The surface this binder covers is a largely hydrophobic patch of strands beside a helix, edged by charged side chains and loops rich in glycine and cysteine. It belongs to a cyanobacterial iron-sulfur cluster assembly accessory protein, or possibly one domain of it.

The target sequence: MIHVSQAAATEISRLRAKQQPNKFFRLAVKSGGCSGWFYDMSFDEQIEAGDRVFEVNSLSVVIDATSWDYVNGLAIDYSEDLMGGGFRFHNPQAVVTCGCGNSFSTTPTVA

The starting design, an 81-residue minibinder: GPPSFRELLRIFPEALDFLRTHWKIYDDRELRRLLRREMRRDPRAARAMDRRTLDRLIRVARRAGYADGHPAFARRVILAQ

Structure prediction before any mutation:
């Protein structure tokens, strides 16, 4: 299950309407970043076999099969306050998170 | 004085992670505004908040994002800046 706050859904919908209203919001994880994985947000014209689609706060969120095991239970929020701006990710599977919260690991990192 | 471009990337690597996550869904003007807000979390990064520095970070991130399928190449693009 994926959780998307109303603030995040509103911002994603605004961005979608600005670019191409017929595209799907896709969330993926990609290798890289400070902690080994980072969240990749995009608008995509296609849904592929094996994709999971969630309807949350009037937003369709598409997650590919390979990303699902890393993001099941993820909560996505959006904020522009003094503590930072943009999307925020709360991932119950993350063991290590970068200070910005945009990258994570599911295994402990040896320093 | 404010850190150099390379020094900023070494001190604040989270900036590149932030950009990688946001660059596909925002245009450059919005991305710059969000990045400036994110950099306020680190006073040293905040002092390097001129428009040229932010635009350069965004350009580097977009080049690295295009090369994400080849991590060694993406790292070379970043280091060449």
């Amino acid at each position: 299950m994926i959780h998307v706050s109303q603030a995040a859904a509103t911002e994603i919908s605004r961005l979608r309407a600005k670019q191409q209203p017929n595209k799907f919001f896709r969330l993926a994880v990609k290798s890289g970043g400070c902690s080994g994985w980072f969240y990749d947000m995009s608008f995509d014209e296609q849904i592929e076999a094996g994709d999971r689609v969630f309807e949350v706060n009037s937003l369709s969120v598409v997650i590919d099969a390979t990303s699902w095991d890393y993001v099941n239970g993820l909560a996505i929020d959006y904020s522009e306050d003094l503590m930072g701006g943009g999307f925020r990710f709360h991932n119950p599977q993350a063991v290590v998170t970068c200070g910005c919260g945009n990258s994570f690991s599911t295994t402990p990192t040896v320093a | 004085g404010p850190p150099s471009f390379r020094e900023l990337l070494r001190i604040f690597p989270e900036a590149l992670d932030f950009l990688r996550t946001h660059w596909k869904i925002y245009d450059d003007r919005e991305l710059r505004r969000l990045l400036r807000r994110e950099m306020r979390r680190d006073p040293r990064a905040a002092r390097a908040m001129d428009r040229r520095t932010l635009d350069r970070l965004i350009r580097v991130a977009r080049r690295a994002g295009y090369a994400d399928g080849h991590p060694a190449f993406a790292r070379r693009v970043i280091l060449a800046q």

The binder's first helix lies across the patch, and its second reaches the target's charged rim. The structures and binding effects described here, however believable, are computed and not measured. Each design is compared with the incumbent, the best so far.

The first design carries I25M. The binder's Ile25, in the first helix, sits among the target's Leu15, Met41, Ser42, Phe43 and Phe87. Predicted binding is essentially unchanged, so the incumbent stays. Methionine trades Phe87 for Phe25, and its backbone hydrogen-bonds to the target's Gln19. The pocket seems to accept a flexible hydrophobic chain of similar size.

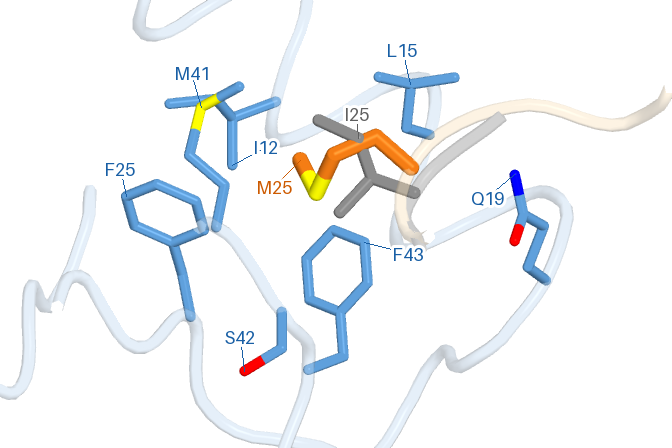
I25M beside the target's Leu15, Phe25, Met41 and Phe43, with the old side chain gray, the new one orange and target residues blue. Dashes in these pictures mark polar contacts in a single prediction; the discussion ignores those that don't recur across predictions.

Next come F18R, R20G, E30D and R37E. On the target, Phe18 grazes Gly85 and Asn102, Arg20 rests on Phe38, Glu30 pairs with Arg14 and Lys18, and Arg37 pairs with Glu80. Together they reduce predicted binding. Asp30 keeps both salt bridges and Arg18 still grazes Asn102, but Gly20 loses Phe38, and Glu37 lies against Met83 and Gly84 without a salt bridge. Charge reversal near Glu80 may contribute, as may glycine's tendency to loosen a helix.

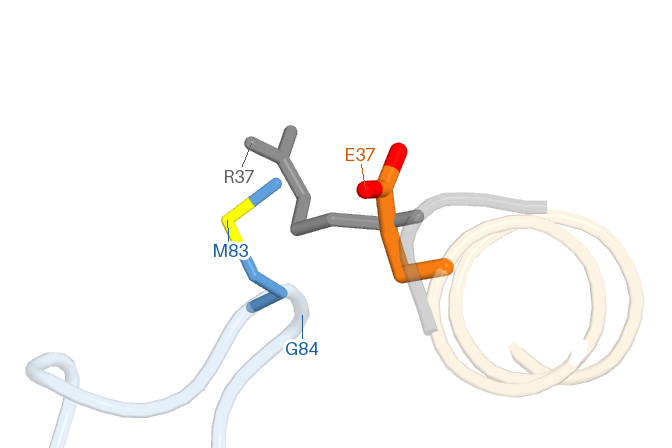
R37E near the target's Met83 and Gly84, with the old binder superposed on the new pose.

Another design combines D17P, I25R, Y26F and R41A. The binder's Asp17 hydrogen-bonds to the target's Ser103 and Cys34 backbone, and Ile25 fills the pocket. Tyr26, in the following loop, hydrogen-bonds to Glu11 and lies against Leu15 and Phe87, while Arg41 touches Met83 and the Gly99 backbone. Predicted binding is sharply reduced, and no reliable complex emerges. Proline within a helix, a charge in a hydrophobic pocket and the missing tyrosine hydroxyl are all suspects.

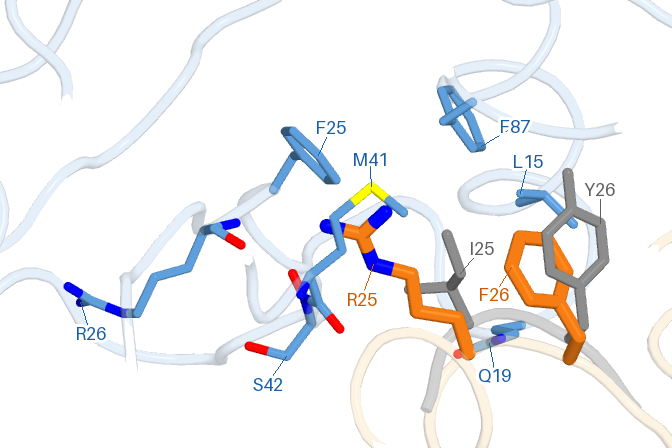
I25R and Y26F, superposed on the earlier pose, near the target's Leu15, Phe25, Met41 and Phe87.

T21L, H22L, Y26H and R41V change Tyr26 and Arg41 again, along with the middle of the first helix. There Thr21 hydrogen-bonds to the target's Tyr39 backbone and touches Phe89 and Asn102, while His22 contacts Met41 and the Phe87 backbone. Predicted binding is greatly reduced, with no trustworthy pose. Leucine side chains cannot hydrogen-bond, which may matter against exposed backbone, though no edit is isolated.

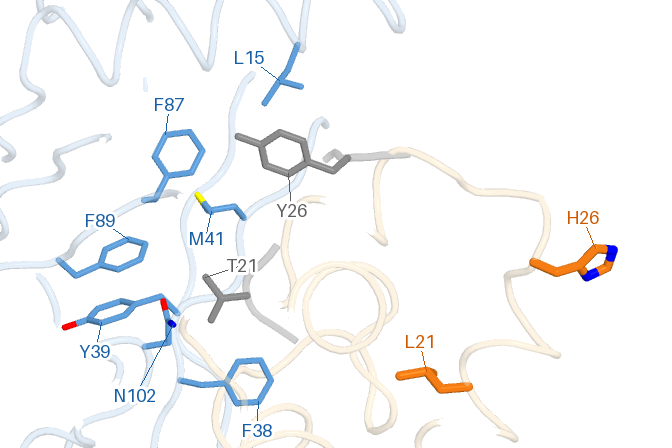
Y26H and T21L, superposed on the earlier pose, near the target's Leu15, Tyr39, Phe87 and Phe89.

With T21Q, Y26H, E30V and D68Y, the binder's Thr21 and Tyr26 are replaced alongside Glu30, partner of the target's Arg14 and Lys18, and Asp68, which brushes Phe38. Again predicted binding is heavily reduced and the placement is uncertain. Valine cannot form salt bridges. All three designs without a clear pose lack Tyr26, which implicates it, although each has other possible causes.

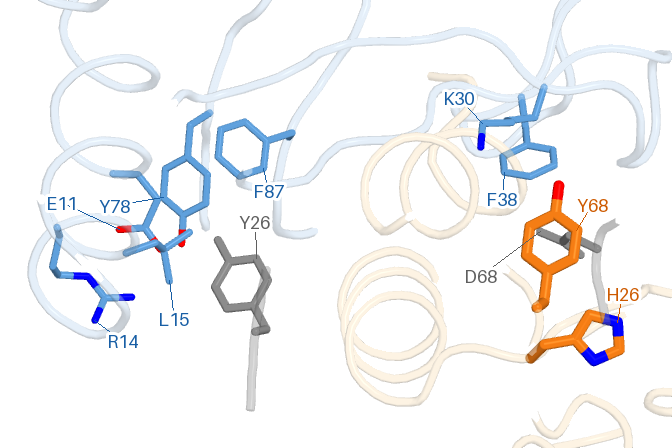
Y26H and D68Y, superposed on the earlier pose, with the target's Glu11, Leu15, Phe38 and Phe87.

P13L, I25L, R37A and E38Q follow. Besides the pocket residue and Glu80's partner, they replace the binder's Pro13, which rests on the target's Cys34, and Glu38, which skims Gly84, Gly85 and Cys100. Predicted binding is about unchanged, and the edits are not kept. Leu25 retains the pocket contacts, adding Phe25 and a backbone hydrogen bond to Gln19. Ala37 touches only Met83, Leu13 grazes Cys34, and Gln38 loses contact. Gains and losses may cancel.

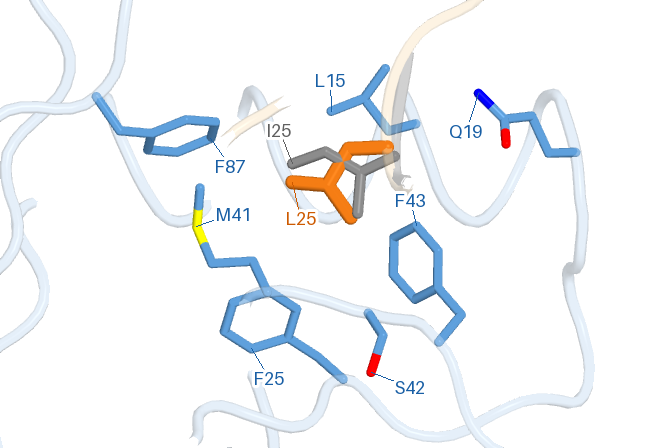
I25L among the target's Leu15, Gln19, Phe25, Met41, Phe43 and Phe87.

I25W puts the largest side chain in place of the isoleucine between the target's Leu15, Met41 and Phe43. This reduces predicted binding. Tryptophan keeps those neighbors and gains the backbone bond to Gln19 but loses Phe87, while the binder's Thr21 parts from Tyr39 and His22 from Met41. The bulky ring probably nudges the helix off the strand.

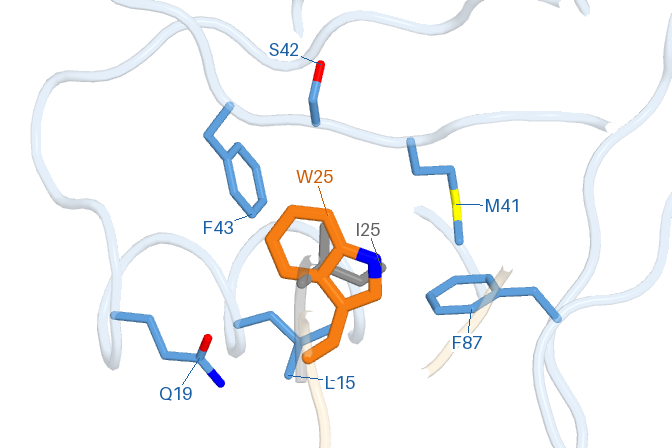
I25W with the target's Leu15, Met41, Phe43 and Phe87.

P71L alters a proline in the binder's fifth helix that has no steady target contact. Predicted binding is improved, and this becomes the incumbent. Leucine makes no steady contact either, but the binder's Lys24 no longer sits close to the target's Lys30. Relief of that repulsion, or a steadier helix without proline, could explain the gain.

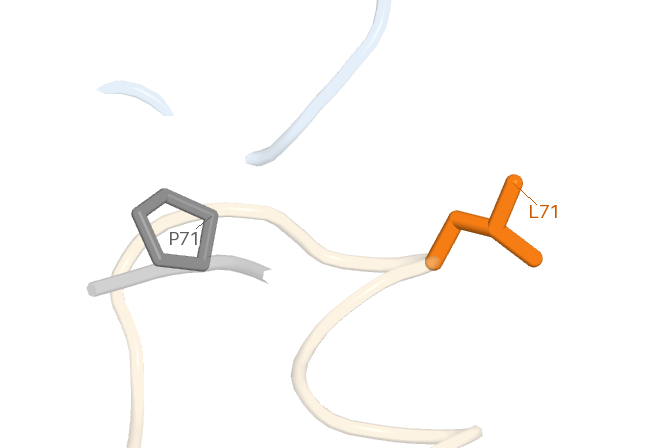
P71L, with the old binder superposed on the new pose and no target residue near enough to draw.

On this background, I25L alone replaces the pocket isoleucine. Predicted binding is reduced. Leucine again adds the target's Phe25 and Gln19, but the binder's Glu14 loses Cys100 and His22 loses Met41. Extra contacts in the pocket apparently can come at a cost along the helix.

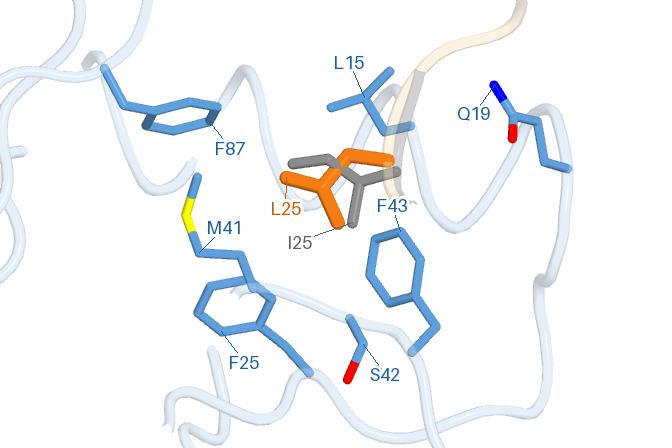
I25L with the target's Leu15, Phe25, Met41, Phe43 and Phe87.

H22R replaces the histidine that rests on the target's Met41. The result is reduced predicted binding. Arginine hydrogen-bonds to Asn102 and the Phe87 backbone but approaches the target's Arg88, and the binder's Thr21 loses Phe89 and its bond to Tyr39. Repulsion and the disturbed threonine may outweigh the new bonds.

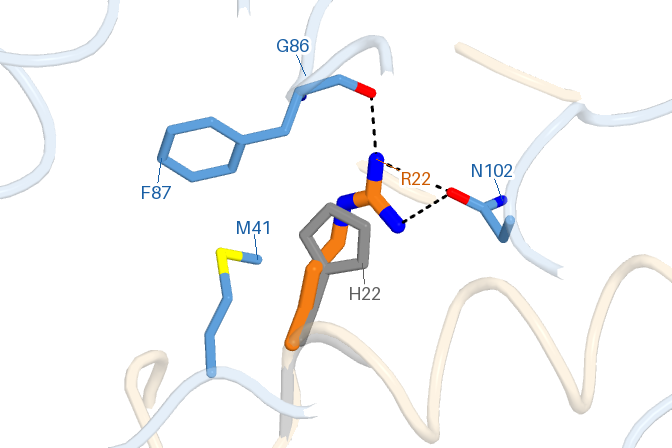
H22R near the target's Met41, Gly86, Phe87 and Asn102.

I25L now comes with T53V, I58V and L71A, at binder positions in the fourth and fifth helices that lack steady target contact. Predicted binding is reduced. Leu25 sits as before and the other three stay off the interface, while His22 swaps the target's Met41 for Phe87 and Arg37 packs less on Glu80. Since I25L alone also loses ground, the distant edits cannot be judged.

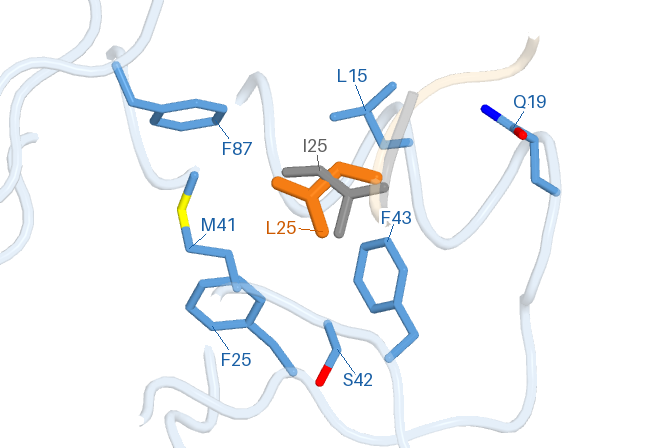
I25L surrounded by the target's Leu15, Gln19, Phe25, Met41 and Phe43.

D42H changes a binder loop residue with no steady target partner. It reduces predicted binding. Histidine finds no partner either, and although the binder's Glu38 gains a bond to the target's Gly85 backbone, Lys24 is again near the target's Lys30. Any effect is probably indirect.

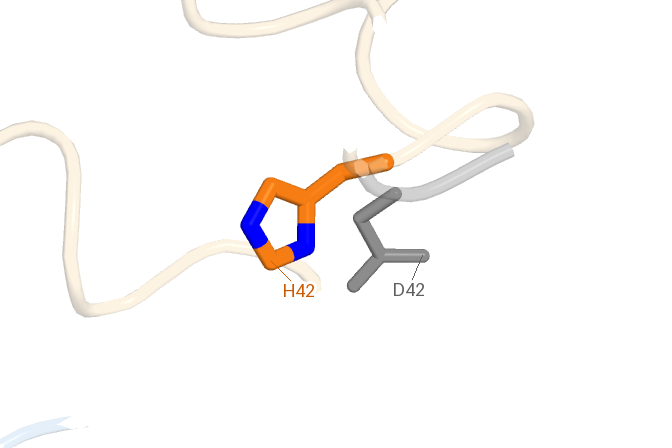
D42H, with no target residue near enough to draw.

R37Q removes a second-helix arginine that, in the incumbent, pairs with the target's Glu80 and hydrogen-bonds to the Asp81 backbone. Predicted binding is reduced. Glutamine only skims these residues, Gly84 and Gly85. A long, positive side chain seems to suit this acidic loop, though the earlier design containing R37A shows that its loss can be absorbed.

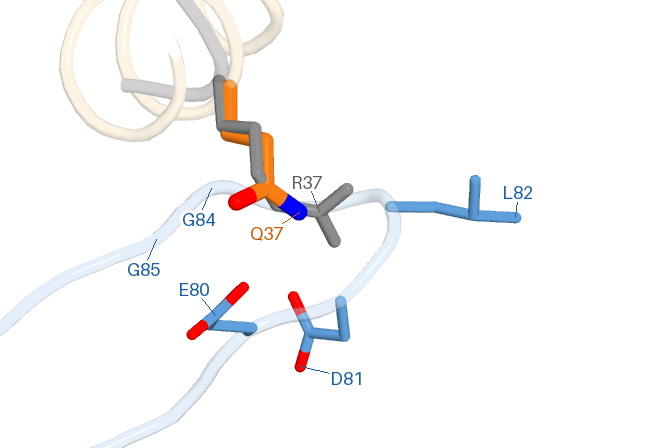
R37Q beside the target's Glu80, Asp81, Gly84 and Gly85.

G69L replaces a glycine in the binder's fifth helix, clear of the target. Here predicted binding is reduced. Leucine also stays clear, but the binder's Glu38 loses a salt bridge to the target's Arg88, and Lys24 approaches the target's Lys30. Perhaps the added bulk shifts the fold; the contacts do not settle it.

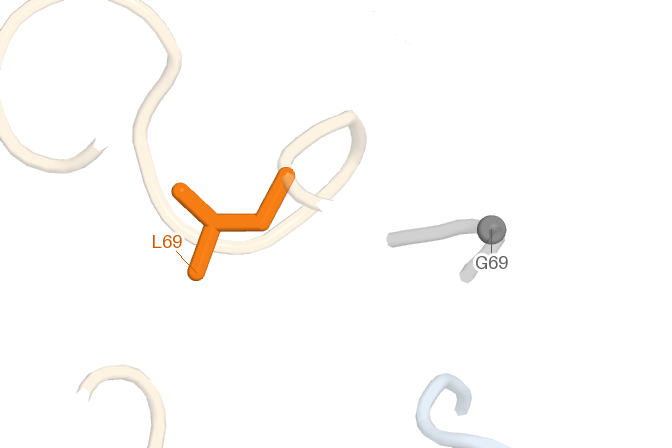
G69L, with the old binder superposed on the new pose and no target residue near enough to draw.

H22R, I25L, R32A and D50N arrive together. His22 and Ile25 both touch the target's Met41, whereas the binder's Arg32 and Asp50 have no steady partners. Predicted binding is improved, and all four edits pass into the new incumbent. Arg22 bonds to Asn102 and the Phe87 backbone, now without crowding Arg88 or costing Thr21 its bond to Tyr39. Leu25 reaches Phe25 and Gln19, the binder's Glu14 gains the Gly99 backbone, and Phe18 settles on Gly85. Ala32 and Asn50 remain off the interface. H22R and I25L each lost ground alone, so they may complement each other or depend on the other two edits.

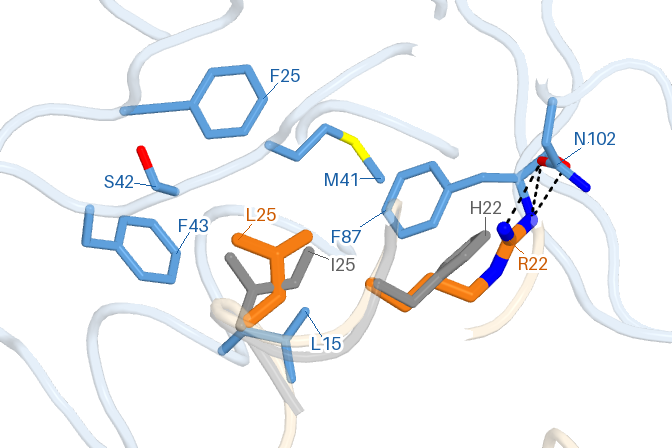
I25L and H22R with the target's Leu15, Phe25, Met41, Phe87 and Asn102.

L25Y replaces the leucine now lodged among the target's Leu15, Phe25, Met41, Ser42 and Phe43. Predicted binding is drastically reduced, leaving no dependable pose. As with tryptophan, a rigid ring is probably too large here, and tyrosine may also bury an unpaired hydroxyl.

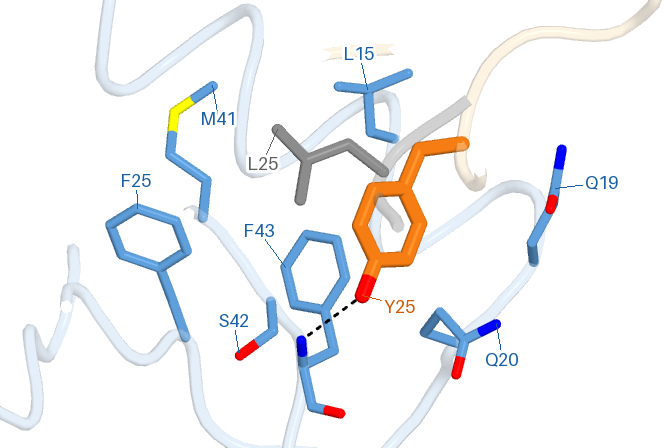
L25Y near the target's Leu15, Gln19, Phe25, Met41 and Phe43.

The best design overall therefore carries H22R, I25L, R32A, D50N and P71L. Its predicted binding is greatly improved over the start, and its interface is modelled with confidence.

Its sequence: GPPSFRELLRIFPEALDFLRTRWKLYDDRELARLLRREMRRDPRAARAMNRRTLDRLIRVARRAGYADGHLAFARRVILAQ

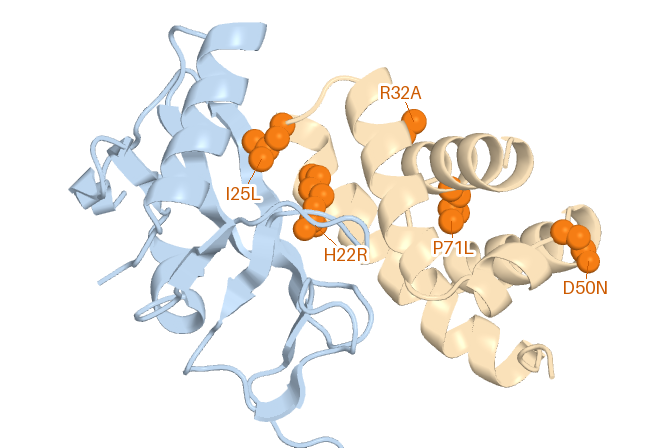
The final complex, with the target pale blue, the binder pale orange and side chains that differ from the start as orange spheres.

For this target, the predictions favor a medium-sized, nonaromatic hydrophobic residue at binder position 25, facing the target's Leu15, Met41 and Phe43. Around it, the best model uses Tyr26 against Glu11 and Phe87, a small hydroxyl at 21 for the Tyr39 backbone, and Asp17 for Cys34 and Ser103, though these were only changed in groups. At the rim it matches charges: acids at binder positions 27 and 30 for Lys18 and Arg14, lysine at 24 for Asp40, and arginine at 37 for Glu80. Arg22 and Leu25 are favored only in combination with Ala32 and Asn50, and leucine is preferred to proline at 71. The predictions argue against large rings at 25, edits that pull Thr21 off the strand, and positive charges crowding the target's Lys30 or Arg88.